# Side chains at the interface of a minibinder and a RelE/StbE toxin

The target is a bacterial mRNA interferase of the RelE/StbE family, the toxin of a type II toxin-antitoxin system.

Target sequence: MVWTINYSDRALKSLRKMDKQNARRIVDFMDLRIAVAADPRQSGKPLKGELGEFWRYRVGDYRILCEIRDDELVILAATIGHRREVYD

The site centres on the target's N-terminal strand, Thr4 to Tyr7. It extends over the helical surface between Asp9 and Ala35 and takes in the segment from Arg69 to Val74.

The starting minibinder has 93 residues: SIREAYLRLLREAARDPGKREDAEEALRIEREKARFPPGDVSVEYQRLLIRAVRIRKRLYPSFSPEGQRILEAAVAAAQRALSRNVRRFAREQ

Modelled complex:
């Protein structure tokens, strides 16, 4: 089973702003680790809150907030931020 | 090539009344993908790739093991192409 990785406009903008090496690491992580996982929830952590099926992954100093849509087999990278930034 | 093999598989499937509707929709999606600029990363383009994956999933059980490998390879190739587009997008200011 292979998951389709999508990126929100906000996530794309973040990838463009960060260092190219880190952007590549994040895209590689999503493509090579998460997209091919039998269970994408086997790594990372659920987000505390009430917004449904958000899942957080870490790549270096960056955190990737994802929405996992089981019925579509889609993982949407909704936001990507540096760990020293405050997520609102 | 994987794309040529995939298109051939879909054209053959379109001749089978049991697969025809899904196969024709998959072919329409491949034509629609060509309307996007090279290197596109838009949400609209990404949604089109999801639709293609759903159709391939429905068709998958009806194919031989070789046909199934072609479908799997086509999905992987589309995802790799999007990843390449996103990497290029991230490099540009």
């Amino acid at each position: 089973m292979v998951w389709t990785i999508n990126y929100s406009d906000r996530a794309l903008k973040s990838l463009r702003k960060m260092d190219k090496q880190n952007a590549r690491r994040i895209v590689d992580f999503m493509d090579l680790r998460i997209a091919v996982a039998a269970d994408p929830r086997q790594s990372g952590k659920p987000l505390k809150g009430e917004l449904g099926e958000f899942w957080r992954y870490r790549v270096g100093d960056y955190r990737i907030l994802c929405e996992i849509r089981d019925d579509e087999l889609v993982i949407l990278a909704a936001t990507i931020g540096h760990r020293r930034e405050v997520y609102d | 090539s994987i794309r040529e093999a995939y298109l051939r598989l879909l054209r053959e499937a379109a001749r089978d009344p049991g697969k025809r509707e899904d196969a024709e929709e998959a072919l329409r999606i491949e034509r629609e993908k060509a309307r996007f600029p090279p290197g596109d990363v838009s949400v609209e383009y990404q949604r089109l790739l999801i639709r293609a994956v759903r159709i391939r999933k429905r068709l998958y059980p009806s194919f031989s093991p070789e046909g199934q490998r072609i479908l799997e390879a086509a999905v992987a190739a589309a995802q790799r192409a999007l990843s390449r587009n996103v990497r290029r997008f991230a490099r540009e200011q």

It meets the target mainly through helices 3 and 4. Each variant is built on the template, the best design so far, and compared with it. All structures are computed, and every verdict on binding comes from a prediction about the interface, not a measurement.

## 1. Arg54→Gln, Leu82→Asp, Glu92→Arg

Arg54→Gln, Leu82→Asp and Glu92→Arg are predicted to destabilize the complex severely, leaving no reliable pose. In the template, binder Arg54 forms a salt bridge with target Glu72, and Leu82 lies beside target Ile5 and Asn6. Removing the ion pair or putting a carboxylate against the strand could each be costly.

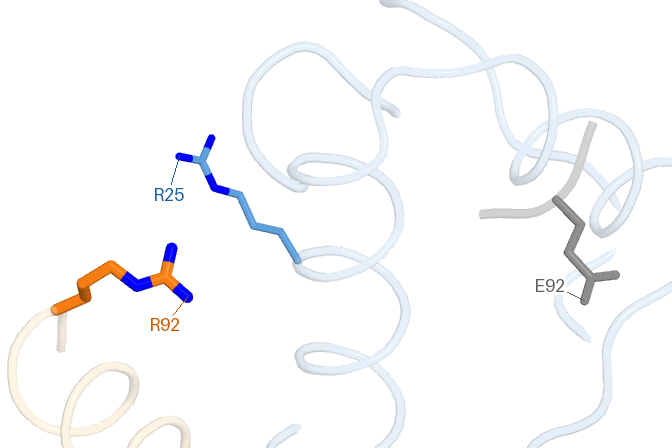
Glu92→Arg laid onto the template's pose near target Arg25, with the old side chain gray, the new one orange and target residues blue. In every panel, a dashed line is a polar contact in that particular model; the text goes by what most predictions agree on, which may be fewer bonds.

## 2. Val41→Trp, Arg87→Ala, Gln93→Arg

Predicted affinity decreases sharply with Val41→Trp, Arg87→Ala and Gln93→Arg. Binder Val41 normally rests against target Leu12, where an indole may not fit, and alanine cannot reproduce Arg87's reach to target Val27 and Asp28. Without a dependable model, both explanations are tentative.

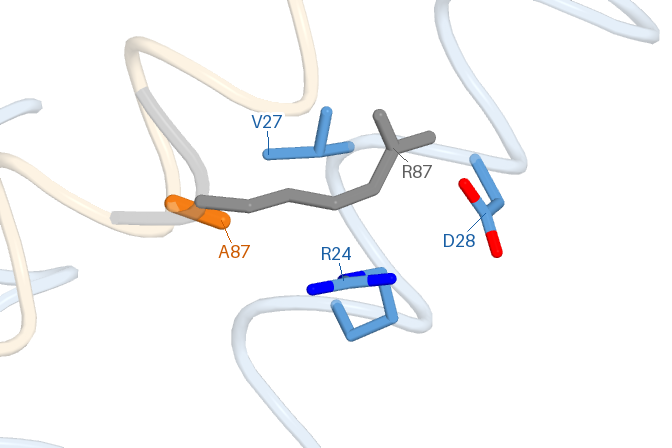
Arg87→Ala beside target Arg24, Val27 and Asp28.

## 3. Gln46→Phe, Val53→Ile

Gln46→Phe with Val53→Ile gives a large predicted loss, and the binder cannot be placed with confidence. Its Gln46 ordinarily hydrogen-bonds to the backbone of target Tyr7, which a phenyl ring cannot do. That seems the likelier cause, since the other mutation is conservative and Val53 only grazes target Thr4.

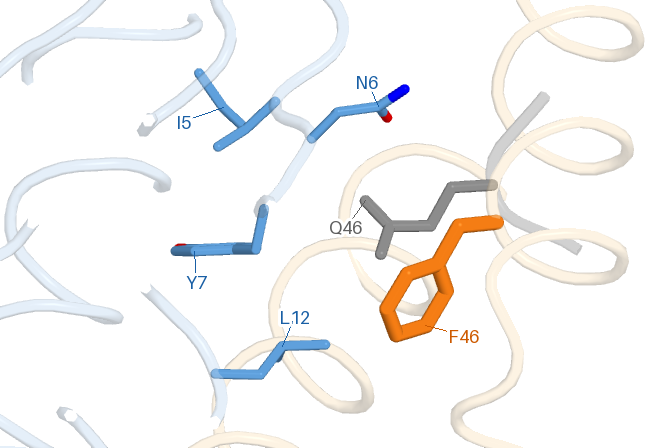
Gln46→Phe laid onto the template's pose, with target Ile5, Asn6, Tyr7 and Leu12.

## 4. Gln46→Met, Phe89→Asp, Ala90→Arg

With Gln46→Met, Phe89→Asp and Ala90→Arg, predicted binding is greatly reduced. No credible pose remains, but the template suggests why. Methionine lacks the amide that binds the target strand, and charges arrive where binder Phe89 and Ala90 cover target Leu12 and Leu15.

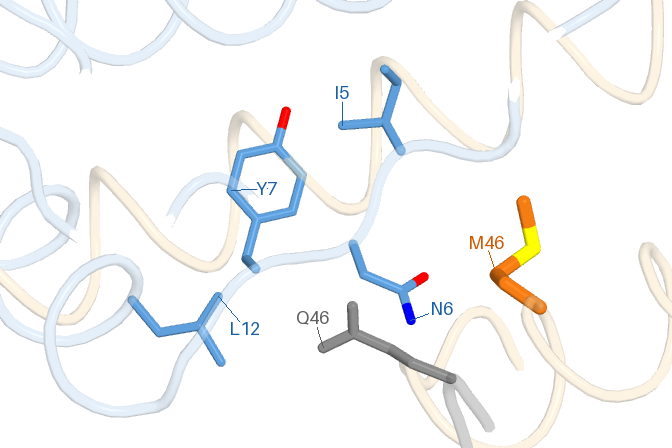
Gln46→Met overlaid on the template's pose near target Asn6 and Tyr7.

## 5. Val86→Ile, Arg87→Leu, Ala90→Ile

Val86→Ile, Arg87→Leu and Ala90→Ile leave predicted binding essentially unchanged, so the template stays. Binder Ile86 keeps valine's contacts with target Tyr7 and Leu12. Leu87 gives up the salt bridge to target Asp28 but lies against Arg24 and Val27, while Ile90 reaches beyond target Leu15 to Lys20 and Ala23. Added packing may offset the lost ion pair.

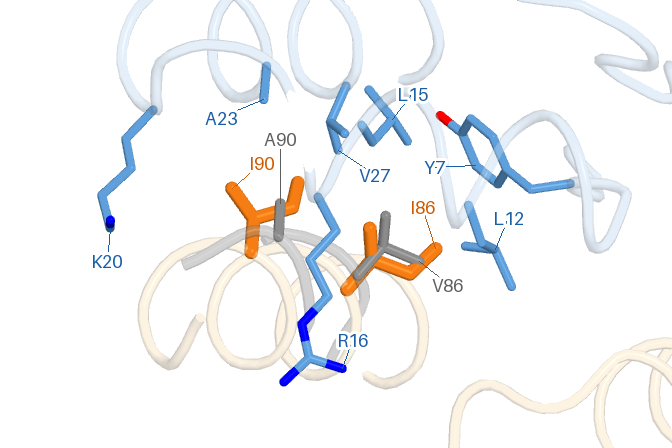
Val86→Ile and Ala90→Ile among target Tyr7, Leu12, Leu15, Lys20 and Ala23.

## 6. Val53→Gln, Phe89→Thr

Val53→Gln and Phe89→Thr produce a large predicted gain, and both enter the template. Where valine hardly reached, binder Gln53 hydrogen-bonds to target Thr4 and the backbones of Val2 and Leu73, and sits against target Leu73 and Val74. Thr89 keeps contact with target Arg16 but loses the backbone hydrogen bond to it and the packing on Leu12. An amide bridging separate target segments plausibly explains the gain, although neither mutation is tested alone.

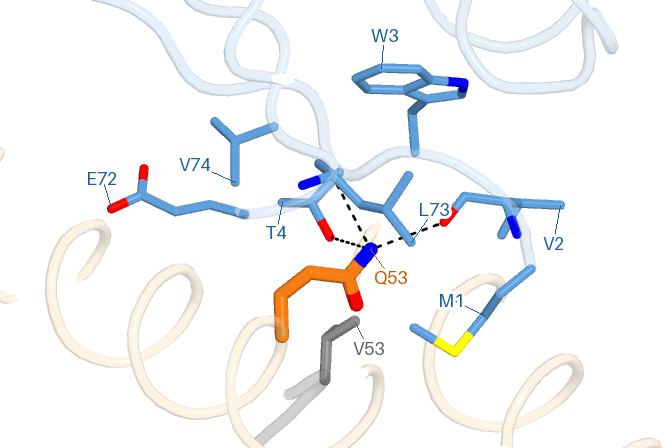
Val53→Gln with target Val2, Thr4, Leu73 and Val74.

## 7. Glu72→Ile, Ser83→Trp, Val86→Phe

Together, binder Glu72→Ile, Ser83→Trp and Val86→Phe are predicted to destabilize the complex strongly, and the pose becomes uncertain. In the template, Ser83 hydrogen-bonds to target Asp31 and Val86 fits against target Tyr7 and Leu12. Aromatic rings on successive turns may hold helix 4 away from this surface.

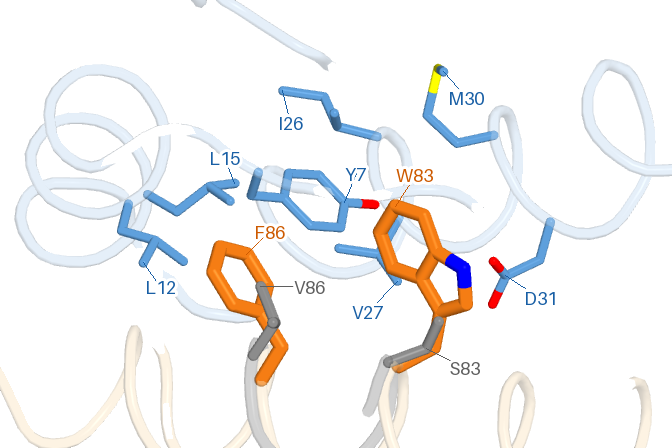
Val86→Phe and Ser83→Trp laid onto the template's pose near target Tyr7, Leu12, Val27 and Asp31.

## 8. Val43→Gln, Thr89→Phe, Glu92→Ser

Predicted affinity increases with Val43→Gln, Thr89→Phe and Glu92→Ser, making this the template. Binder Gln43 turns a marginal contact into hydrogen bonds with target Asp9 and the Tyr7 backbone. Phe89 again covers target Leu12 and bonds through its backbone to Arg16. Ser92 trades a salt bridge with target Lys20 for a hydrogen bond to Arg16. Any of these could contribute.

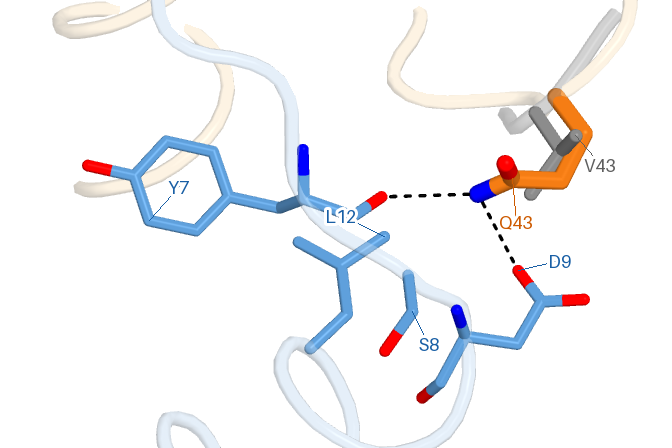
Val43→Gln beside target Tyr7, Ser8, Asp9 and Leu12.

## 9. Gln53→Asn, Arg87→Asp, Phe89→Trp

Gln53→Asn, Arg87→Asp and Phe89→Trp reduce predicted binding. One methylene shorter, binder Asn53 still reaches target Thr4 but loses the backbones of Val2 and Leu73. Asp87 abandons target Val27 and Asp28 and brings negative charge toward an acidic patch. Trp89 preserves phenylalanine's contacts, so the other mutations look more suspect.

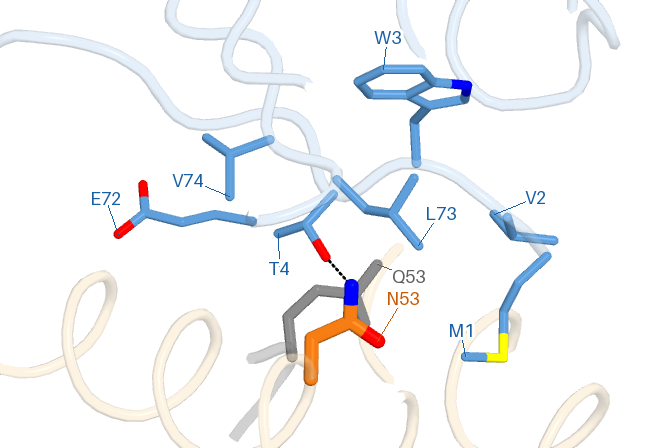
Gln53→Asn with target Val2, Thr4, Leu73 and Val74.

## 10. Gln46→Lys, Tyr60→Phe

Gln46→Lys and Tyr60→Phe bring a steep predicted loss, with no trustworthy pose. Phenylalanine retains the ring that binder Tyr60 lays on target Met1. Lysine, however, cannot both donate and accept hydrogen bonds as Gln46's amide can, and probably fits poorly against target Asn6 and Tyr7.

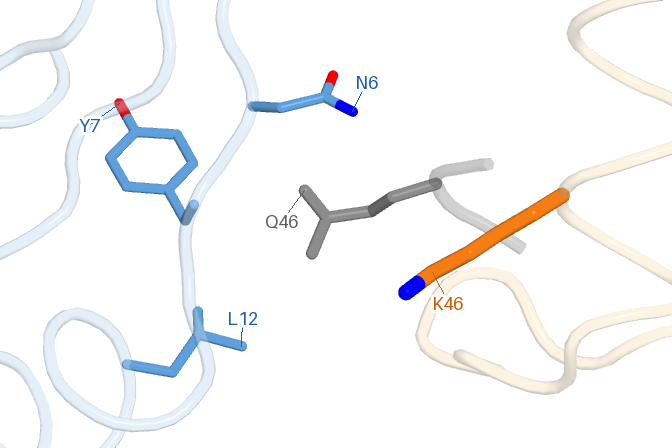
Gln46→Lys overlaid on the template's pose beside target Asn6, Tyr7 and Leu12.

## 11. Val75→Ser, Ala90→Ile, Arg91→Ala

Val75→Ser, Ala90→Ile and Arg91→Ala are predicted to stabilize the complex and are carried forward. Binder Ile90 touches target Ala23 as well as Leu15, position 75 shifts from target Val2 to Met1, and position 91 remains peripheral. Extra hydrophobic burial may help, but Ile90 also appeared in the neutral variant 5, so it cannot take sole credit.

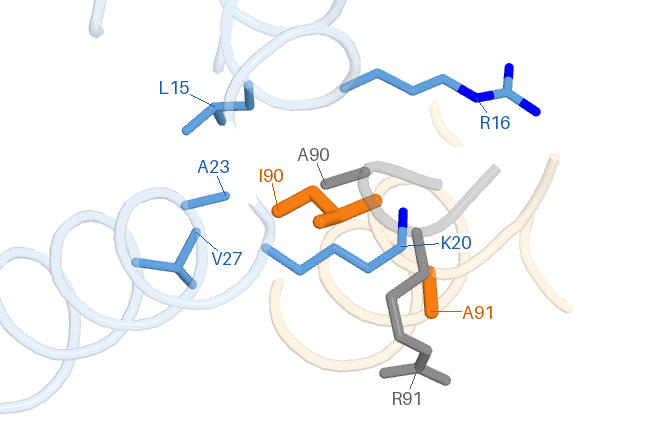
Ala90→Ile and Arg91→Ala near target Leu15, Lys20 and Ala23.

## 12. Gln53→Val, Lys57→Arg, Ser92→Glu

Combining Gln53→Val, Lys57→Arg and Ser92→Glu decreases predicted affinity. Valine removes the hydrogen bonds to target Val2, Thr4 and Leu73, and Glu92 holds target Arg16 through its backbone only. Binder Arg57 gains bonds to the backbones of target Asp70 and Asp71, apparently without making up the difference.

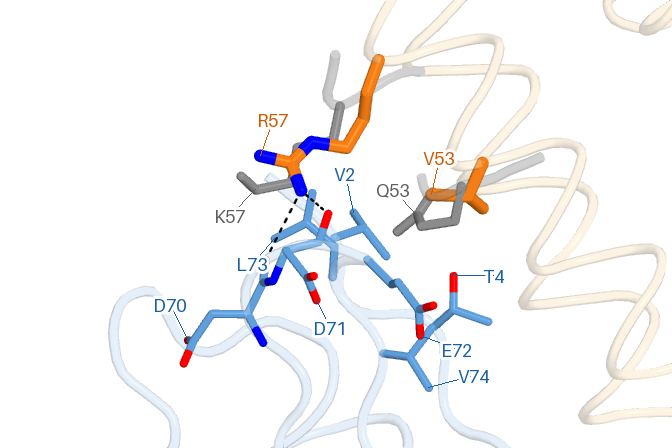
Gln53→Val and Lys57→Arg with target Val2, Thr4, Asp70, Asp71 and Leu73.

## 13. Ile50→Ala, Tyr60→His, Arg87→Leu

After Ile50→Ala, Tyr60→His and Arg87→Leu, predicted binding is about the same and the template is retained. Binder Ala50 largely withdraws from target Asn6, Glu72 and Val74, while His60 still meets target Met1. Leu87 loses the salt bridges to target Asp28 and Asp31 but contacts Arg24 and Val27. Neither those bridges nor Ile50's bulk appears essential.

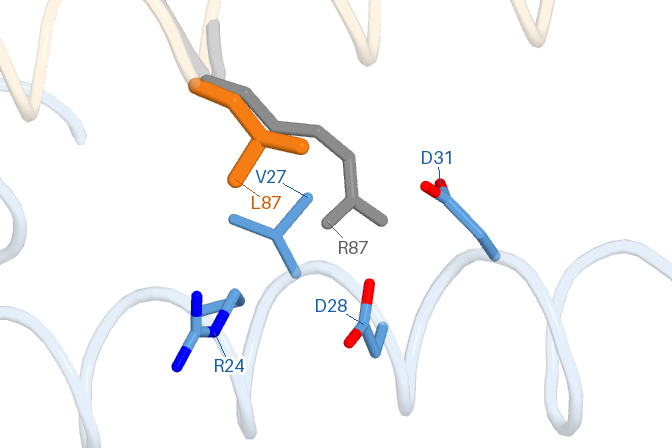
Arg87→Leu beside target Arg24, Val27, Asp28 and Asp31.

## 14. Lys57→Arg, Val86→Leu, Ala91→Ile

Lys57→Arg, Val86→Leu and Ala91→Ile give a predicted loss. Binder Arg57 again bonds to the backbones of target Asp70 and Asp71, and Ile91 meets target Lys20. However, Leu86 exchanges target Leu12 for Val27, and binder Gln46 and Gln53 lose hydrogen bonds to target Asn6 and Thr4, respectively. The larger side chains may alter how the helices seat.

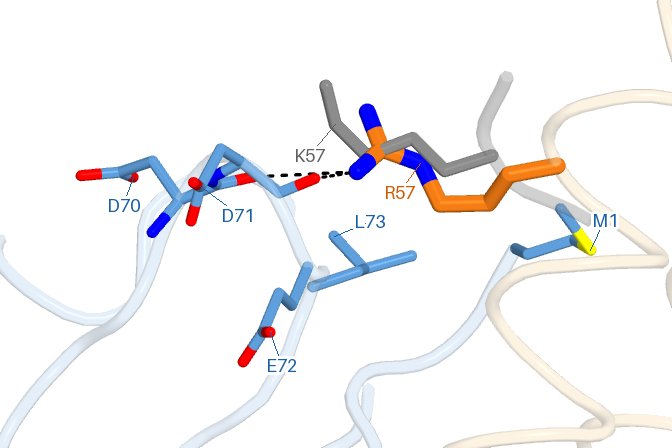
Lys57→Arg near target Met1, Asp70, Asp71 and Leu73.

## 15. Val41→Met, Tyr60→Met, Val86→Trp

With Val41→Met, Tyr60→Met and Val86→Trp, predicted affinity falls steeply and no convincing pose emerges. Both binder valines contact target Leu12 in the template, so enlarging them probably crowds that spot. This echoes variant 7, although neither isolates the aromatic ring at position 86.

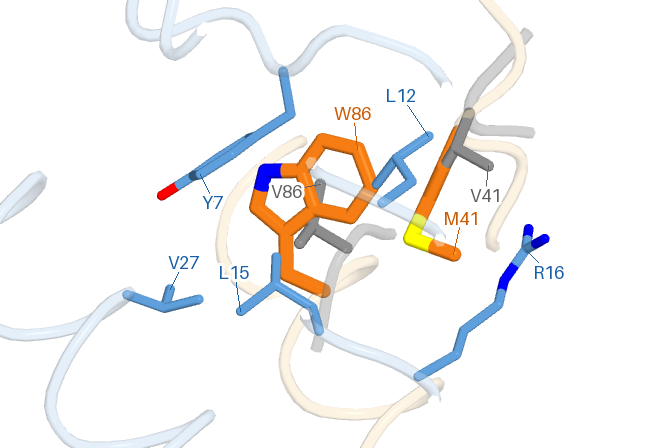
Val86→Trp and Val41→Met among target Tyr7, Leu12, Leu15 and Val27.

## 16. Gln43→Phe, Arg56→Phe, Gln93→Tyr

Gln43→Phe, Arg56→Phe and Gln93→Tyr are predicted to destabilize the complex. Each ring finds a partner: Phe43 on target Leu76, Phe56 on target Met1 and Leu73, and Tyr93 on target Arg16. Yet Gln43's hydrogen bonds to target Tyr7 and Asp9 vanish, as does Gln53's to target Thr4. The new packing seems a poor substitute.

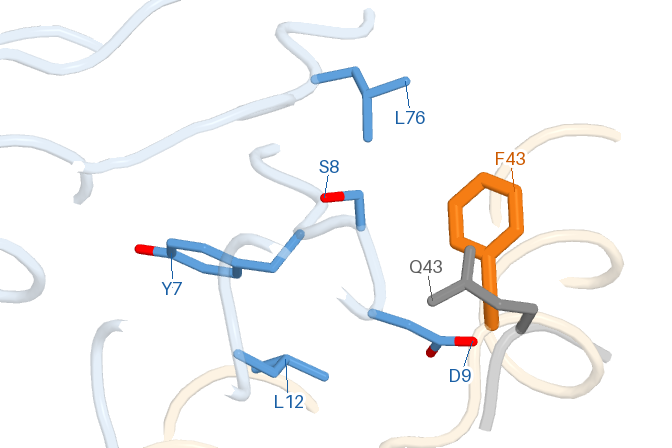
Gln43→Phe with target Tyr7, Asp9 and Leu76.

## 17. Arg87→Met, Phe89→Asn, Ile90→Glu

Arg87→Met, Phe89→Asn and Ile90→Glu greatly reduce predicted binding and leave the pose unresolved. Binder Phe89 and Ile90 normally cover target Leu12, Leu15 and Ala23. As in variant 4, polar replacements would probably shed water there without finding compensating partners.

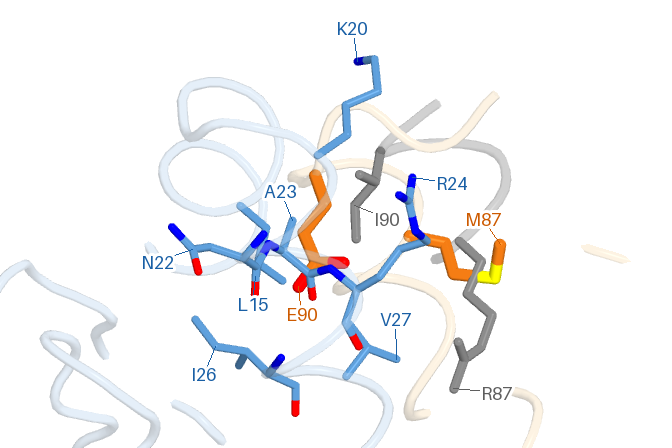
Arg87→Met and Ile90→Glu laid onto the template's pose near target Leu15, Ala23, Arg24 and Val27.

## 18. Gln79→Arg, Ser83→Lys, Arg87→Leu

Gln79→Arg, Ser83→Lys and Arg87→Leu leave predicted affinity roughly level and are not kept. The salt bridges move along helix 4: as binder position 87 loses them, Arg79 pairs with target Asp31 and Lys83 with target Asp28 and Asp31. The acidic patch seems to accept cations from different positions without net benefit.

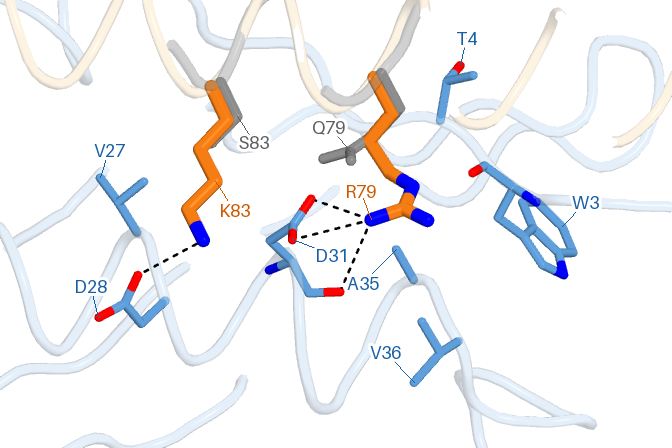
Gln79→Arg and Ser83→Lys near target Thr4, Val27, Asp28, Asp31 and Ala35.

## 19. Gln43→Met, Leu82→Asp, Ser92→Ala

Gln43→Met, Leu82→Asp and Ser92→Ala cause a large predicted loss, and the binder shifts. Met43 and Ala92 make no lasting contact, forfeiting hydrogen bonds to target Tyr7, Asp9 and Arg16. Asp82 loses leucine's packing on target Asn6 and only brushes Ile5. These losses may compound one another.

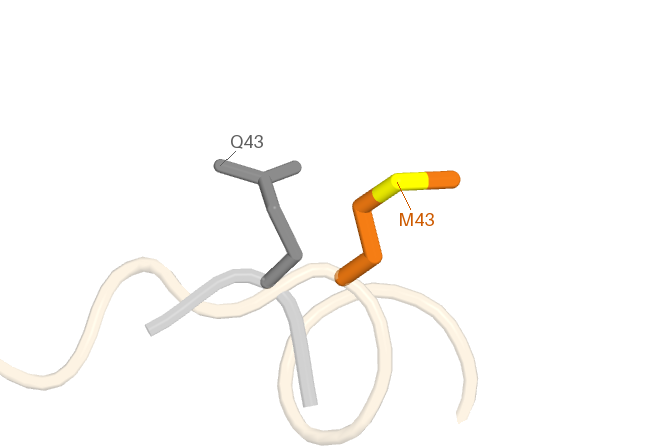
Gln43→Met with the old binder laid onto the new pose and no target residue near enough to draw.

## What the target asks of a binder

Variant 11 is the best design, with predicted binding greatly improved over the start. It carries Val43→Gln, Val53→Gln, Val75→Ser, Ala90→Ile, Arg91→Ala and Glu92→Ser.

Final sequence: SIREAYLRLLREAARDPGKREDAEEALRIEREKARFPPGDVSQEYQRLLIRAQRIRKRLYPSFSPEGQRILEAASAAAQRALSRNVRRFIASQ

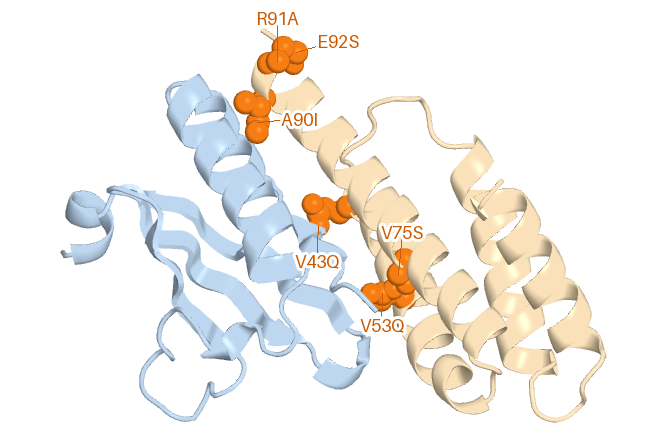
The final complex, with the target pale blue, the binder pale orange and side chains that differ from the start as orange spheres.

Because mutations came in groups, preferences at single positions are inferences. On helix 3, the predictions favor glutamines that reach the target's backbone: Gln43 and Gln46 at target Tyr7, and Gln53 between target Val2 and Leu73. Every variant replacing one of these, even with asparagine, has lower predicted affinity.

On helix 4, they favor a fitted hydrophobic surface: valine or isoleucine at 86 against target Tyr7 and Leu12, phenylalanine at 89 over target Leu12 (though threonine is tolerated), and isoleucine or alanine at 90 against target Leu15. Just beyond, binder Ser92 offers hydrogen bonds to target Arg16. Binder positions 50, 79 and 87 appear more permissive, and rearranging salt bridges to target Asp28 and Asp31 brings no predicted gain.

The predictions argue against aromatic bulk at binder position 86, larger residues at 41, aspartate at 82, aspartate or asparagine at 89, charge at 90, and trading well-placed hydrogen bonds for more hydrophobic surface.